# Reading an antibody interface on a DsrE family protein

The target is a DsrE family protein from Thermoplasmatales: MADKALVIISSGEEAREKALTGIMYAVNAVKYKWLDDVRIIFFGPSEKLILSDDDEIRGNIEVIQKAGIIPTACAAIARDEGIEPKLIEMGIKVEYVGSIISSLIKEGYAVLTF

The starting binder is an antibody Fv: VH: QVQLQESGPGLVKPSETLSLTCTVSGGSNTFKTYFWGWIRQPPGKGLEWIGSIYNMRTALYNPSLKSRVTISVDTSKNQFSLKMNSMTAADTAVYYCARVRHYVDYDDSGKSVEYFDYWGQGTLVTVSS VL: QSALTQPPSVSGAPGQRVAISCTGSSANIGSLGTIHWYQQLPRTAPKLLIYGNDKRASGVPDRFSGSQSGTSASLVITGLQPEDEADYFCQSYHIVNYVQVFGTGTKVTVL

Predicted complex (target, then binder):
């Protein structure tokens, strides 16, 4: 019985509302104690989306952090796009996420993709 | 060259809250672009990570201490702080602040690297029962 | 959570080789995690010695070397010098839970 979730956010600017919906669910699940743990991984075009210099995106990142969620982005994509320093500057951890995702699946996390 | 200096009381009564401040100075690096941590060492014993704060936004804590520790930042003074509630004699230690380095080593199978490259001199905090 | 295990002490004569082990588990050392080493001279703060398993920090002599295999790591000091007498700590970072753990510490004595 899953009481923990991994929220993978892949959608970029082309599906901005889908990405924001994933963020909203993750934050609310922690805020209202719907789940015991929630992890967020930005994996794909979303890694550039979260660097957008607009109030909606920046506000959502701040809400994630205030909820005590450590946002993580994929190192491979961050390197290929040359955005790793910017992600780190925003307080986002940069990791190779394949082993993290796999480990969380093995630990019984329910996986949601946005 | 970056320099870190701890400040705060050397003596704390049992059940009270410890407040320590680390002042970061020197070097060409900006306070905002680095990560900062607290580590402690009981006399004659080993090192224990307390917690780290990432780019003034997100704090991670040692799970065994998380319920009573808060790390915060004052960017106007280039300072970060530790508050630890409900102190006991077991919390008597030298407290260090340190700079955290984090990166992914793309040349070595993507291994993740996180360590403490610059340390303060440490400040002894005694909890007197 | 558990500390990384190190021998409490090792000793050697000047010029000799000593090795310090650091043993963990998958809970401390993940497959992509790394081990770092610190030297602590008496009554001083720790100083970074080795990072990323095997890379020497700036100014560290090449007689210090590190390695990692599985859930174990080793610090080797060749050509042991009197000034190497200190405590040595390993430290890990777990990529999944982001927890940082220090080893139990090893006192190196130069005979």
């Amino acid at each position: 019985m899953a009481d923990k979730a991994l929220v993978i956010i892949s959608s970029g600017e082309e599906a901005r509302e889908k990405a924001l919906t994933g963020i909203m669910y993750a934050v609310n699940a922690v805020k209202y104690k719907w789940l015991d743990d929630v992890r967020i991984i930005f994996f794909g075009p979303s890694e550039k989306l979260i660097l957008s210099d607009d109030d909606e995106i920046r506000g959502n990142i701040e809400v994630i952090q205030k909820a005590g969620i450590i946002p993580t982005a994929c190192a491979a994509i961050a390197r290929d796009e040359g955005i790793e320093p910017k992600l780190i500057e925003m307080g986002i951890k940069v990791e190779y996420v394949g082993s993290i995702i796999s480990s969380l699946i093995k630990e019984g996390y329910a996986v949601l993709t946005f | 060259q970056v320099q870190l200096q701890e400040s705060g009381p050397g003596l704390v009564k049992p059940s009270e809250t410890l407040s320590l401040t680390c002042t970061v100075s020197g070097g060409s690096n900006t306070f905002k672009t680095y990560f900062w941590g607290w580590i402690r060492q009981p006399p004659g014993k080993g090192l224990e990570w307390i917690g780290s704060i990432y780019n003034m936004r997100t704090a991670l804590y040692n799970p065994s201490l998380k319920s009573r520790v808060t790390i915060s930042v004052d960017t106007s003074k280039n300072q970060f702080s530790l508050k630890m509630n409900s102190m006991t004699a077991a919390d008597t230690a030298v407290y260090y602040c340190a700079r955290v380095r984090h990166y992914v080593d793309y040349d070595d199978s993507g291994k993740s690297v996180e360590y403490f490259d610059y340390w303060g001199q440490g400040t002894l905090v005694t909890v007197s029962s | 959570q558990s500390a990384l295990t190190q021998p409490p002490s090792v000793s050697g004569a000047p010029g000799q080789r000593v090795a310090i082990s650091c043993t963990g588990s998958s809970a401390n050392i993940g497959s992509l995690g790394t081990i770092h080493w610190y030297q602590q001279l008496p009554r001083t703060a720790p100083k970074l010695l080795i990072y990323g398993n095997d890379k020497r920090a700036s100014g560290v002599p090449d007689r210090f070397s590190g390695s990692q295999s599985g859930t174990s790591a080793s610090l080797v000091i060749t050509g042991l010098q009197p000034e190497d007498e200190a405590d040595y700590f390993c430290q890990s970072y777990h990529i999944v839970n982001y927890v940082q753990v220090f080893g139990t510490g090893t006192k190196v004595t130069v005979l």

All structures and binding effects here are computed; none is measured. Numbering runs sequentially along each chain, and binder residues are marked VH or VL.

The site spans target helices, strands and loops. Target Ile70, Ile88 and Ile100 offer nonpolar surface, while Arg39, Glu84, Lys93 and Glu95 supply charges. Each design is compared with the running best, initially the starting Fv.

## 1. VH Thr58Val, Gly110Pro and Glu114Gln

Is this trio a predicted gain or loss for binding?

Result: Seemingly a loss, with no reliable pose. Beforehand, VH Thr58 rests on target Ile70, VH Gly110 grazes target Tyr96, and VH Glu114 forms a salt bridge with target Lys93. The mutations remove a hydroxyl, restrict the backbone and cancel a charge, so none can be blamed individually.

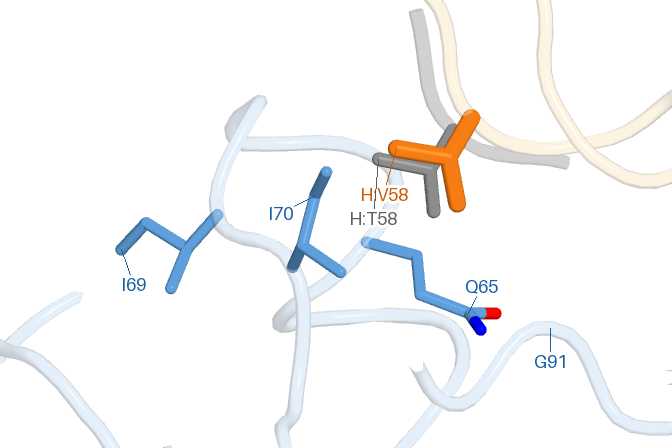
VH Thr58Val near target Gln65, Ile69, Ile70 and Gly91, with the old side chain gray, the new one orange and target residues blue. Each close-up shows one of several predicted models, with close polar atoms joined by dashes; some don't hold up in repeat predictions, and the text doesn't count them.

## 2. VL Tyr98Glu

Does VL Tyr98Glu gain or lose predicted affinity?

Result: It loses predicted affinity. In CDR-L3, VL Tyr98 hydrogen-bonds to target Arg39 and Thr72 and lies against Ile70 and Lys93. Glutamate could pair with the nearby positive charges, but no dependable complex emerges. In this setting, its charge apparently cannot make up for the ring.

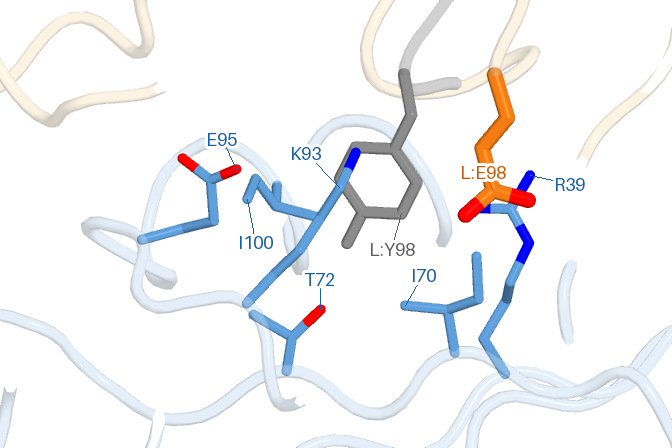
VL Tyr98Glu among target Arg39, Ile70, Thr72, Lys93, Glu95 and Ile100.

## 3. VL Leu32Trp

Is VL Leu32Trp bad news for binding?

Result: Yes, predicted binding suffers. VL Leu32, in CDR-L1, only brushes target Tyr96 and Ser99. Tryptophan may be too bulky for this edge, but the variant's placement is uncertain, and such light contacts do not explain the loss.

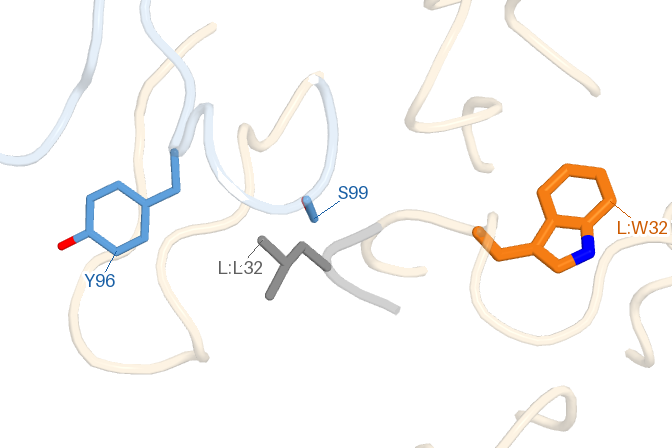
VL Leu32Trp, laid onto the earlier design's pose, beside target Tyr96 and Ser99.

## 4. VH Arg57Asn

With VH Arg57Asn, would the binder hold on more firmly?

Result: No, about as firmly in the model, and the running best stays. VH Arg57, in CDR-H2, makes a salt bridge with target Glu62 and leans on Gln65. The shorter, neutral asparagine keeps only the Gln65 contact. The bridge seems to contribute little, as is common where water competes for charges.

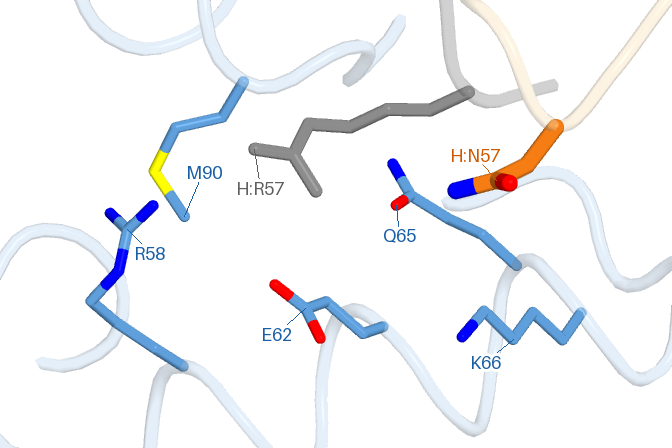
VH Arg57Asn near target Arg58, Glu62, Gln65, Lys66 and Met90.

## 5. VL Ile95Asp

Is VL Ile95Asp expected to enhance or reduce affinity?

Result: It is expected to reduce it. VL Ile95, in CDR-L3, sits against target Ile100, and the variant finds no convincing pose. Aspartate is costly to strip of water, so it probably makes a poor partner for that hydrocarbon side chain.

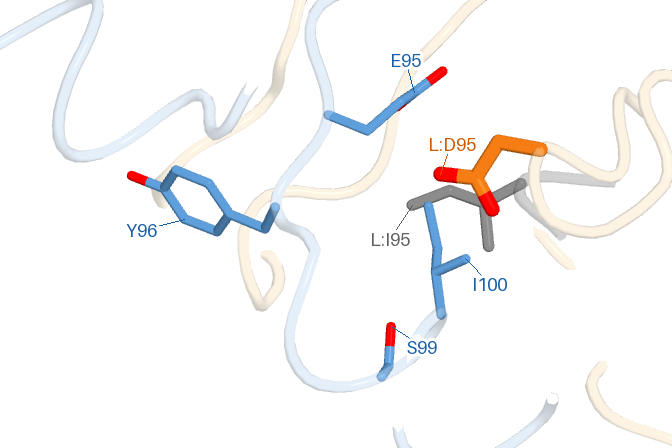
VL Ile95Asp, laid onto the earlier design's pose, near target Glu95, Tyr96, Ser99 and Ile100.

## 6. VL Tyr98His

Would you call VL Tyr98His a predicted gain or loss?

Result: Seemingly a loss, and the binding mode becomes uncertain. Histidine keeps an aromatic ring but is shorter than tyrosine. It may be unable to reach target Arg39 and Thr72 while also covering Ile70 and Lys93.

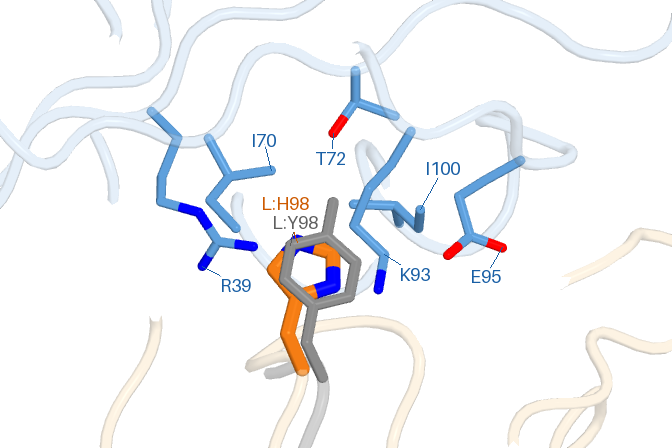
VL Tyr98His among target Arg39, Ile70, Thr72, Lys93, Glu95 and Ile100.

## 7. VH Tyr106Arg

Does predicted affinity rise or fall with VH Tyr106Arg?

Result: Predicted affinity falls, and no trustworthy pose remains. VH Tyr106, in CDR-H3, nestles against target Ala75, Arg79, Glu84 and Tyr96, hydrogen-bonding to Glu84 and the Ala75 backbone. Arginine might pair with Glu84, but it gives up the ring and may be repelled by Arg79.

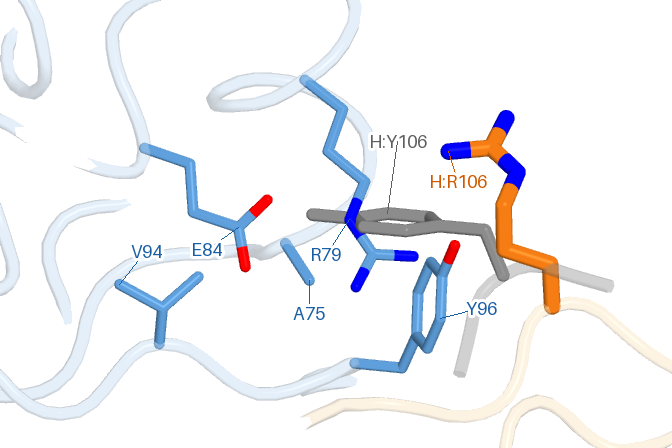
VH Tyr106Arg near target Ala75, Arg79, Glu84, Val94 and Tyr96.

## 8. VH Phe35Tyr

Does VH Phe35Tyr spell trouble for binding?

Result: No, the prediction is neutral, so the running best stands. VH Phe35, in CDR-H1, presses on target Ile88, whereas tyrosine merely skims Ile88, Ile92 and Lys93. Meanwhile, VH Val104 trades target Tyr96 for Glu95, and VH Tyr106 loses target Glu84. The added hydroxyl seems to rearrange contacts without net benefit.

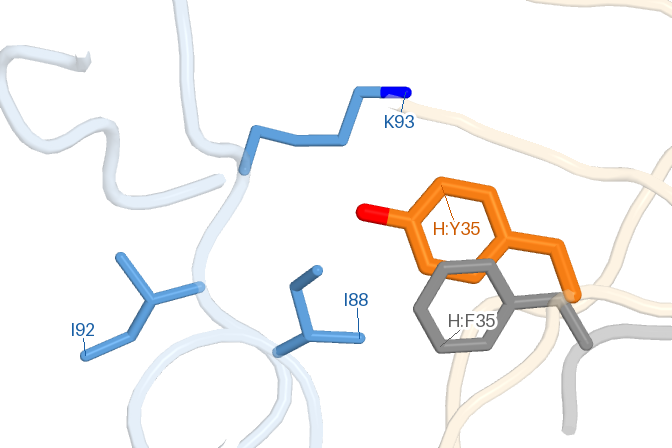
VH Phe35Tyr beside target Ile88, Ile92 and Lys93.

## 9. VL Tyr98Ser

Would VL Tyr98Ser give the binder a firmer hold?

Result: No, the modelled hold is weaker, with no settled pose. Serine retains a hydroxyl but holds it close to the backbone. It probably cannot reach target Arg39 and Thr72, and it offers little surface to Ile70 or Lys93.

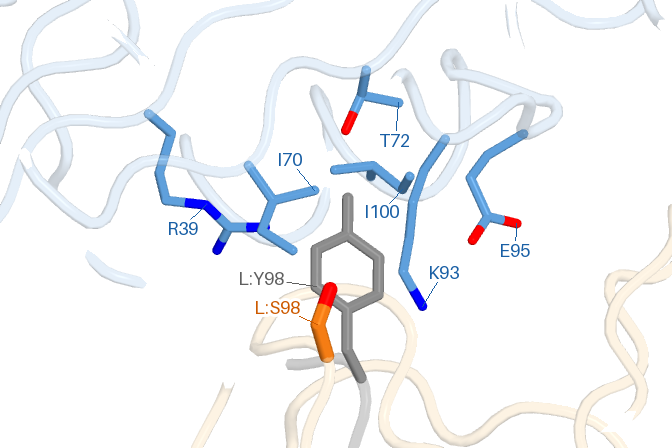
VL Tyr98Ser among target Arg39, Ile70, Thr72, Lys93, Glu95 and Ile100.

## 10. VH Tyr54Thr

Should we expect VH Tyr54Thr to enhance or reduce affinity?

Result: Expect a reduction. VH Tyr54, in CDR-H2, makes only glancing contact with target Gly91 and Lys93, yet the threonine variant cannot be placed reliably. Those contacts hardly explain the loss; perhaps the ring also supports neighboring binder loops.

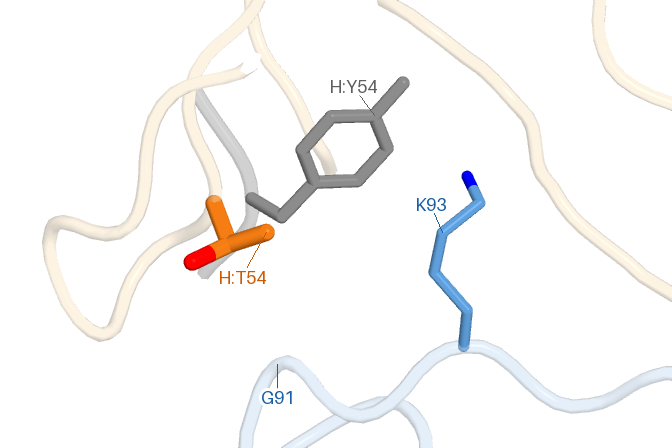
VH Tyr54Thr beside target Gly91 and Lys93.

## 11. VL Tyr93Lys

In your view, is VL Tyr93Lys a predicted gain or loss?

Result: Seemingly a gain, and it becomes the running best. VL Tyr93, in CDR-L3, hydrogen-bonds to target Lys93 and Glu95 and rests on the former. The new lysine forms a salt bridge with target Glu95, which apparently outweighs having the like charge of target Lys93 close by.

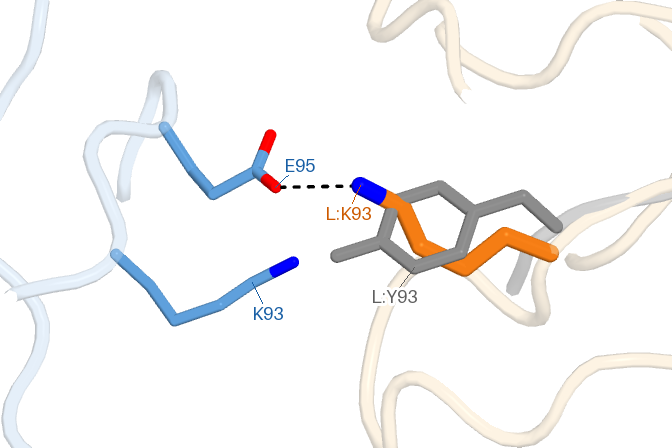
VL Tyr93Lys beside target Lys93 and Glu95.

## 12. VH Ser112Asn

Does VH Ser112Asn add or cost predicted affinity?

Result: It costs a great deal of predicted affinity. VH Ser112, in CDR-H3, hydrogen-bonds to target Glu95, and the variant has no credible pose. Asparagine can donate a hydrogen bond too, but its larger amide may fit this spot less comfortably.

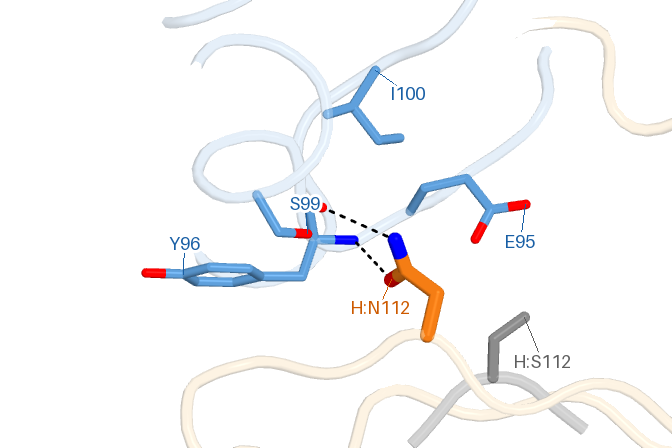
VH Ser112Asn near target Glu95, Tyr96, Ser99 and Ile100.

## 13. VH Tyr54His, Tyr106Val and Glu114Asn

Are these three mutations bad news for binding?

Result: Yes, predicted binding suffers badly, and the pose is unresolved. In the running best, VH Tyr54 lies against target Lys93 and hydrogen-bonds to it. VH Tyr106 occupies the patch around target Ala75, and VH Glu114 bridges to target Lys93 while sitting near the like-charged Glu95. Shrinking all three may remove too much contact, but their shares cannot be separated.

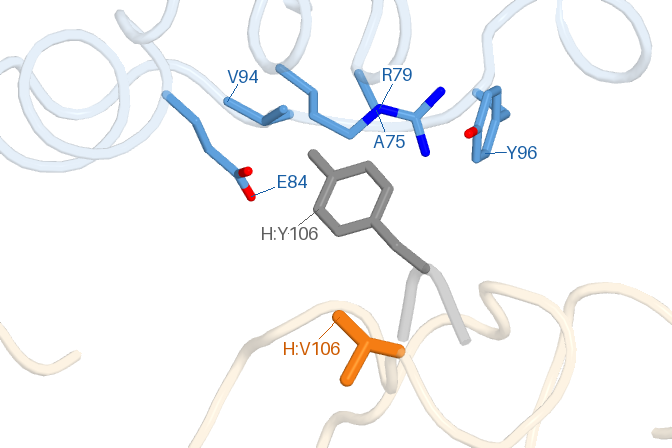
VH Tyr106Val, with the variant laid onto the earlier design's pose, near target Ala75, Arg79, Glu84, Val94 and Tyr96.

## 14. VH Tyr106His

Would the binder grip more firmly with VH Tyr106His?

Result: Yes, more firmly by prediction, and it joins VL Lys93 in the running best. Like tyrosine, histidine lies against target Ala75, Arg79 and Tyr96 and hydrogen-bonds to Glu84. It gives up packing against Glu84 and the bond to the Ala75 backbone, but gains a hydrogen bond to Tyr96. A compact polar ring seems to suit this patch, offering a flat face without arginine's persistent charge.

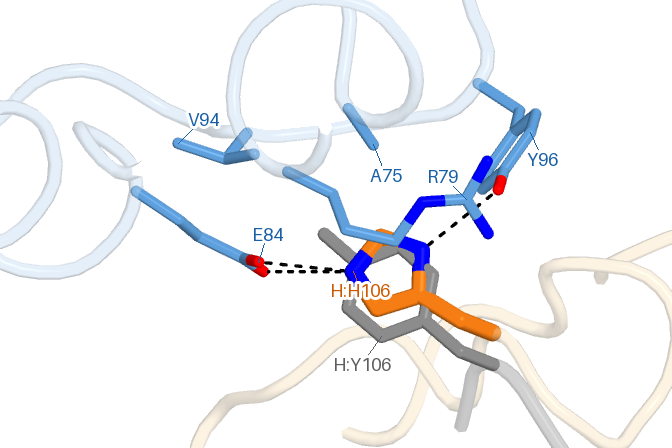
VH Tyr106His near target Ala75, Arg79, Glu84, Val94 and Tyr96.

## 15. VH Ser112Asn

With VH His106 in place, is VH Ser112Asn expected to enhance or reduce affinity?

Result: It is expected to reduce it. This time asparagine keeps serine's hydrogen bond to target Glu95 and also packs against that residue. The contacts alone do not explain the decline, though both attempts suggest that the smaller serine fits better.

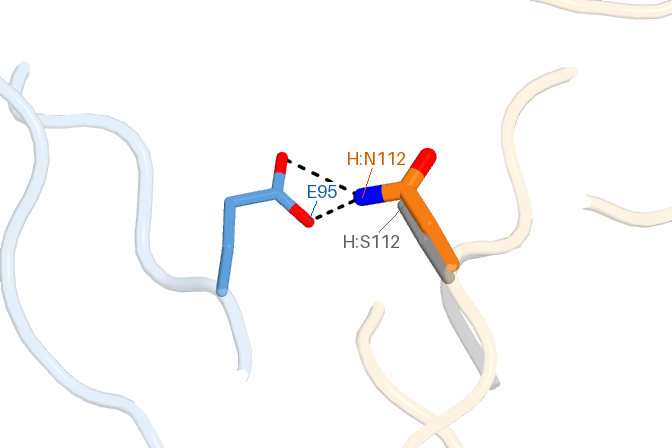
VH Ser112Asn beside target Glu95.

## 16. VH Glu114His with VL Lys93Tyr and Tyr98Glu

Is this combination a predicted gain or loss for binding?

Result: Seemingly a large gain, and it becomes the running best. VH His114 drops glutamate's salt bridge to target Lys93 and only brushes Glu95. VL Tyr93 returns, exchanging the bridge to target Glu95 for a hydrogen bond to target Lys93 and removing the like-charge pairing. VL Glu98 gives up tyrosine's hydrogen bonds and packing but forms its own salt bridge with target Lys93. Elsewhere, VH Phe35 and Tyr54 settle onto target Ile70, and VH Tyr54 also onto Gly91.

Design 2 also has VL Glu98 and Tyr93, and differs only in lacking the two VH histidines. Perhaps glutamate works at VL 98 once VH Glu114 no longer competes for the same lysine, but no single mutation can take the credit.

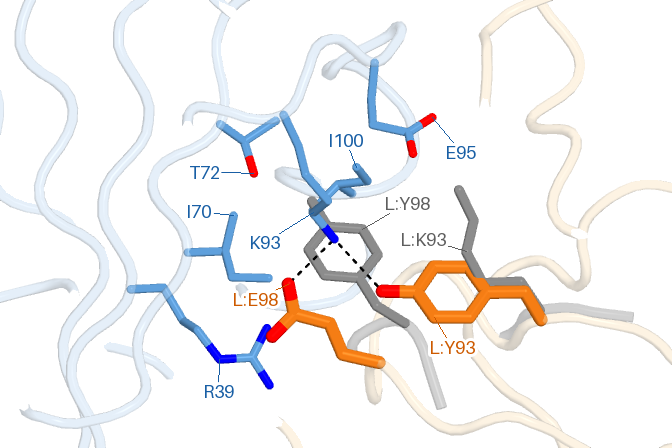
VL Tyr98Glu and Lys93Tyr among target Arg39, Ile70, Thr72, Lys93, Glu95 and Ile100.

## What the target wants

The best design overall is design 16: VH: QVQLQESGPGLVKPSETLSLTCTVSGGSNTFKTYFWGWIRQPPGKGLEWIGSIYNMRTALYNPSLKSRVTISVDTSKNQFSLKMNSMTAADTAVYYCARVRHYVDHDDSGKSVHYFDYWGQGTLVTVSS VL: QSALTQPPSVSGAPGQRVAISCTGSSANIGSLGTIHWYQQLPRTAPKLLIYGNDKRASGVPDRFSGSQSGTSASLVITGLQPEDEADYFCQSYHIVNEVQVFGTGTKVTVL

It carries VH Tyr106His, VH Glu114His and VL Tyr98Glu. Its modelled interface is confident, and it is predicted to bind far better than the start.

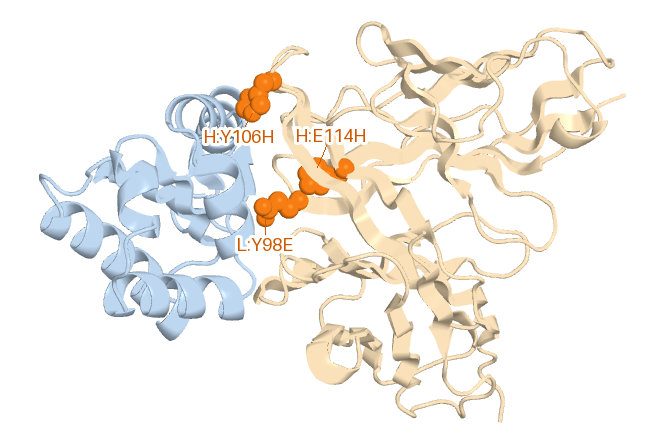
The whole final complex, with the target pale blue, the binder pale orange and side chains that differ from the start as orange spheres.

The predictions favor nonpolar cover for target Ile70, supplied by VH Phe35, Tyr54, Thr58 and Leu60, and for target Ile100, supplied by VL Ile95. VH Val104 covers target Ala75 and Tyr96, while VL Val96 meets target Ser103 and Leu104 and bonds through its backbone to Arg39.

Among polar contacts, they favor histidine at VH 106, linking target Glu84 and Tyr96, and a small serine at VH 112 for target Glu95. Target Lys93 is best served by VL Tyr93 and a single acidic partner, VL Glu98, with histidine at VH 114.

They disfavor aspartate at VL 95, tryptophan at VL 32, threonine at VH 54, arginine at VH 106 and asparagine at VH 112. Every lone replacement of VL Tyr98 lowers predicted binding, so glutamate there is favored only together with its accompanying changes.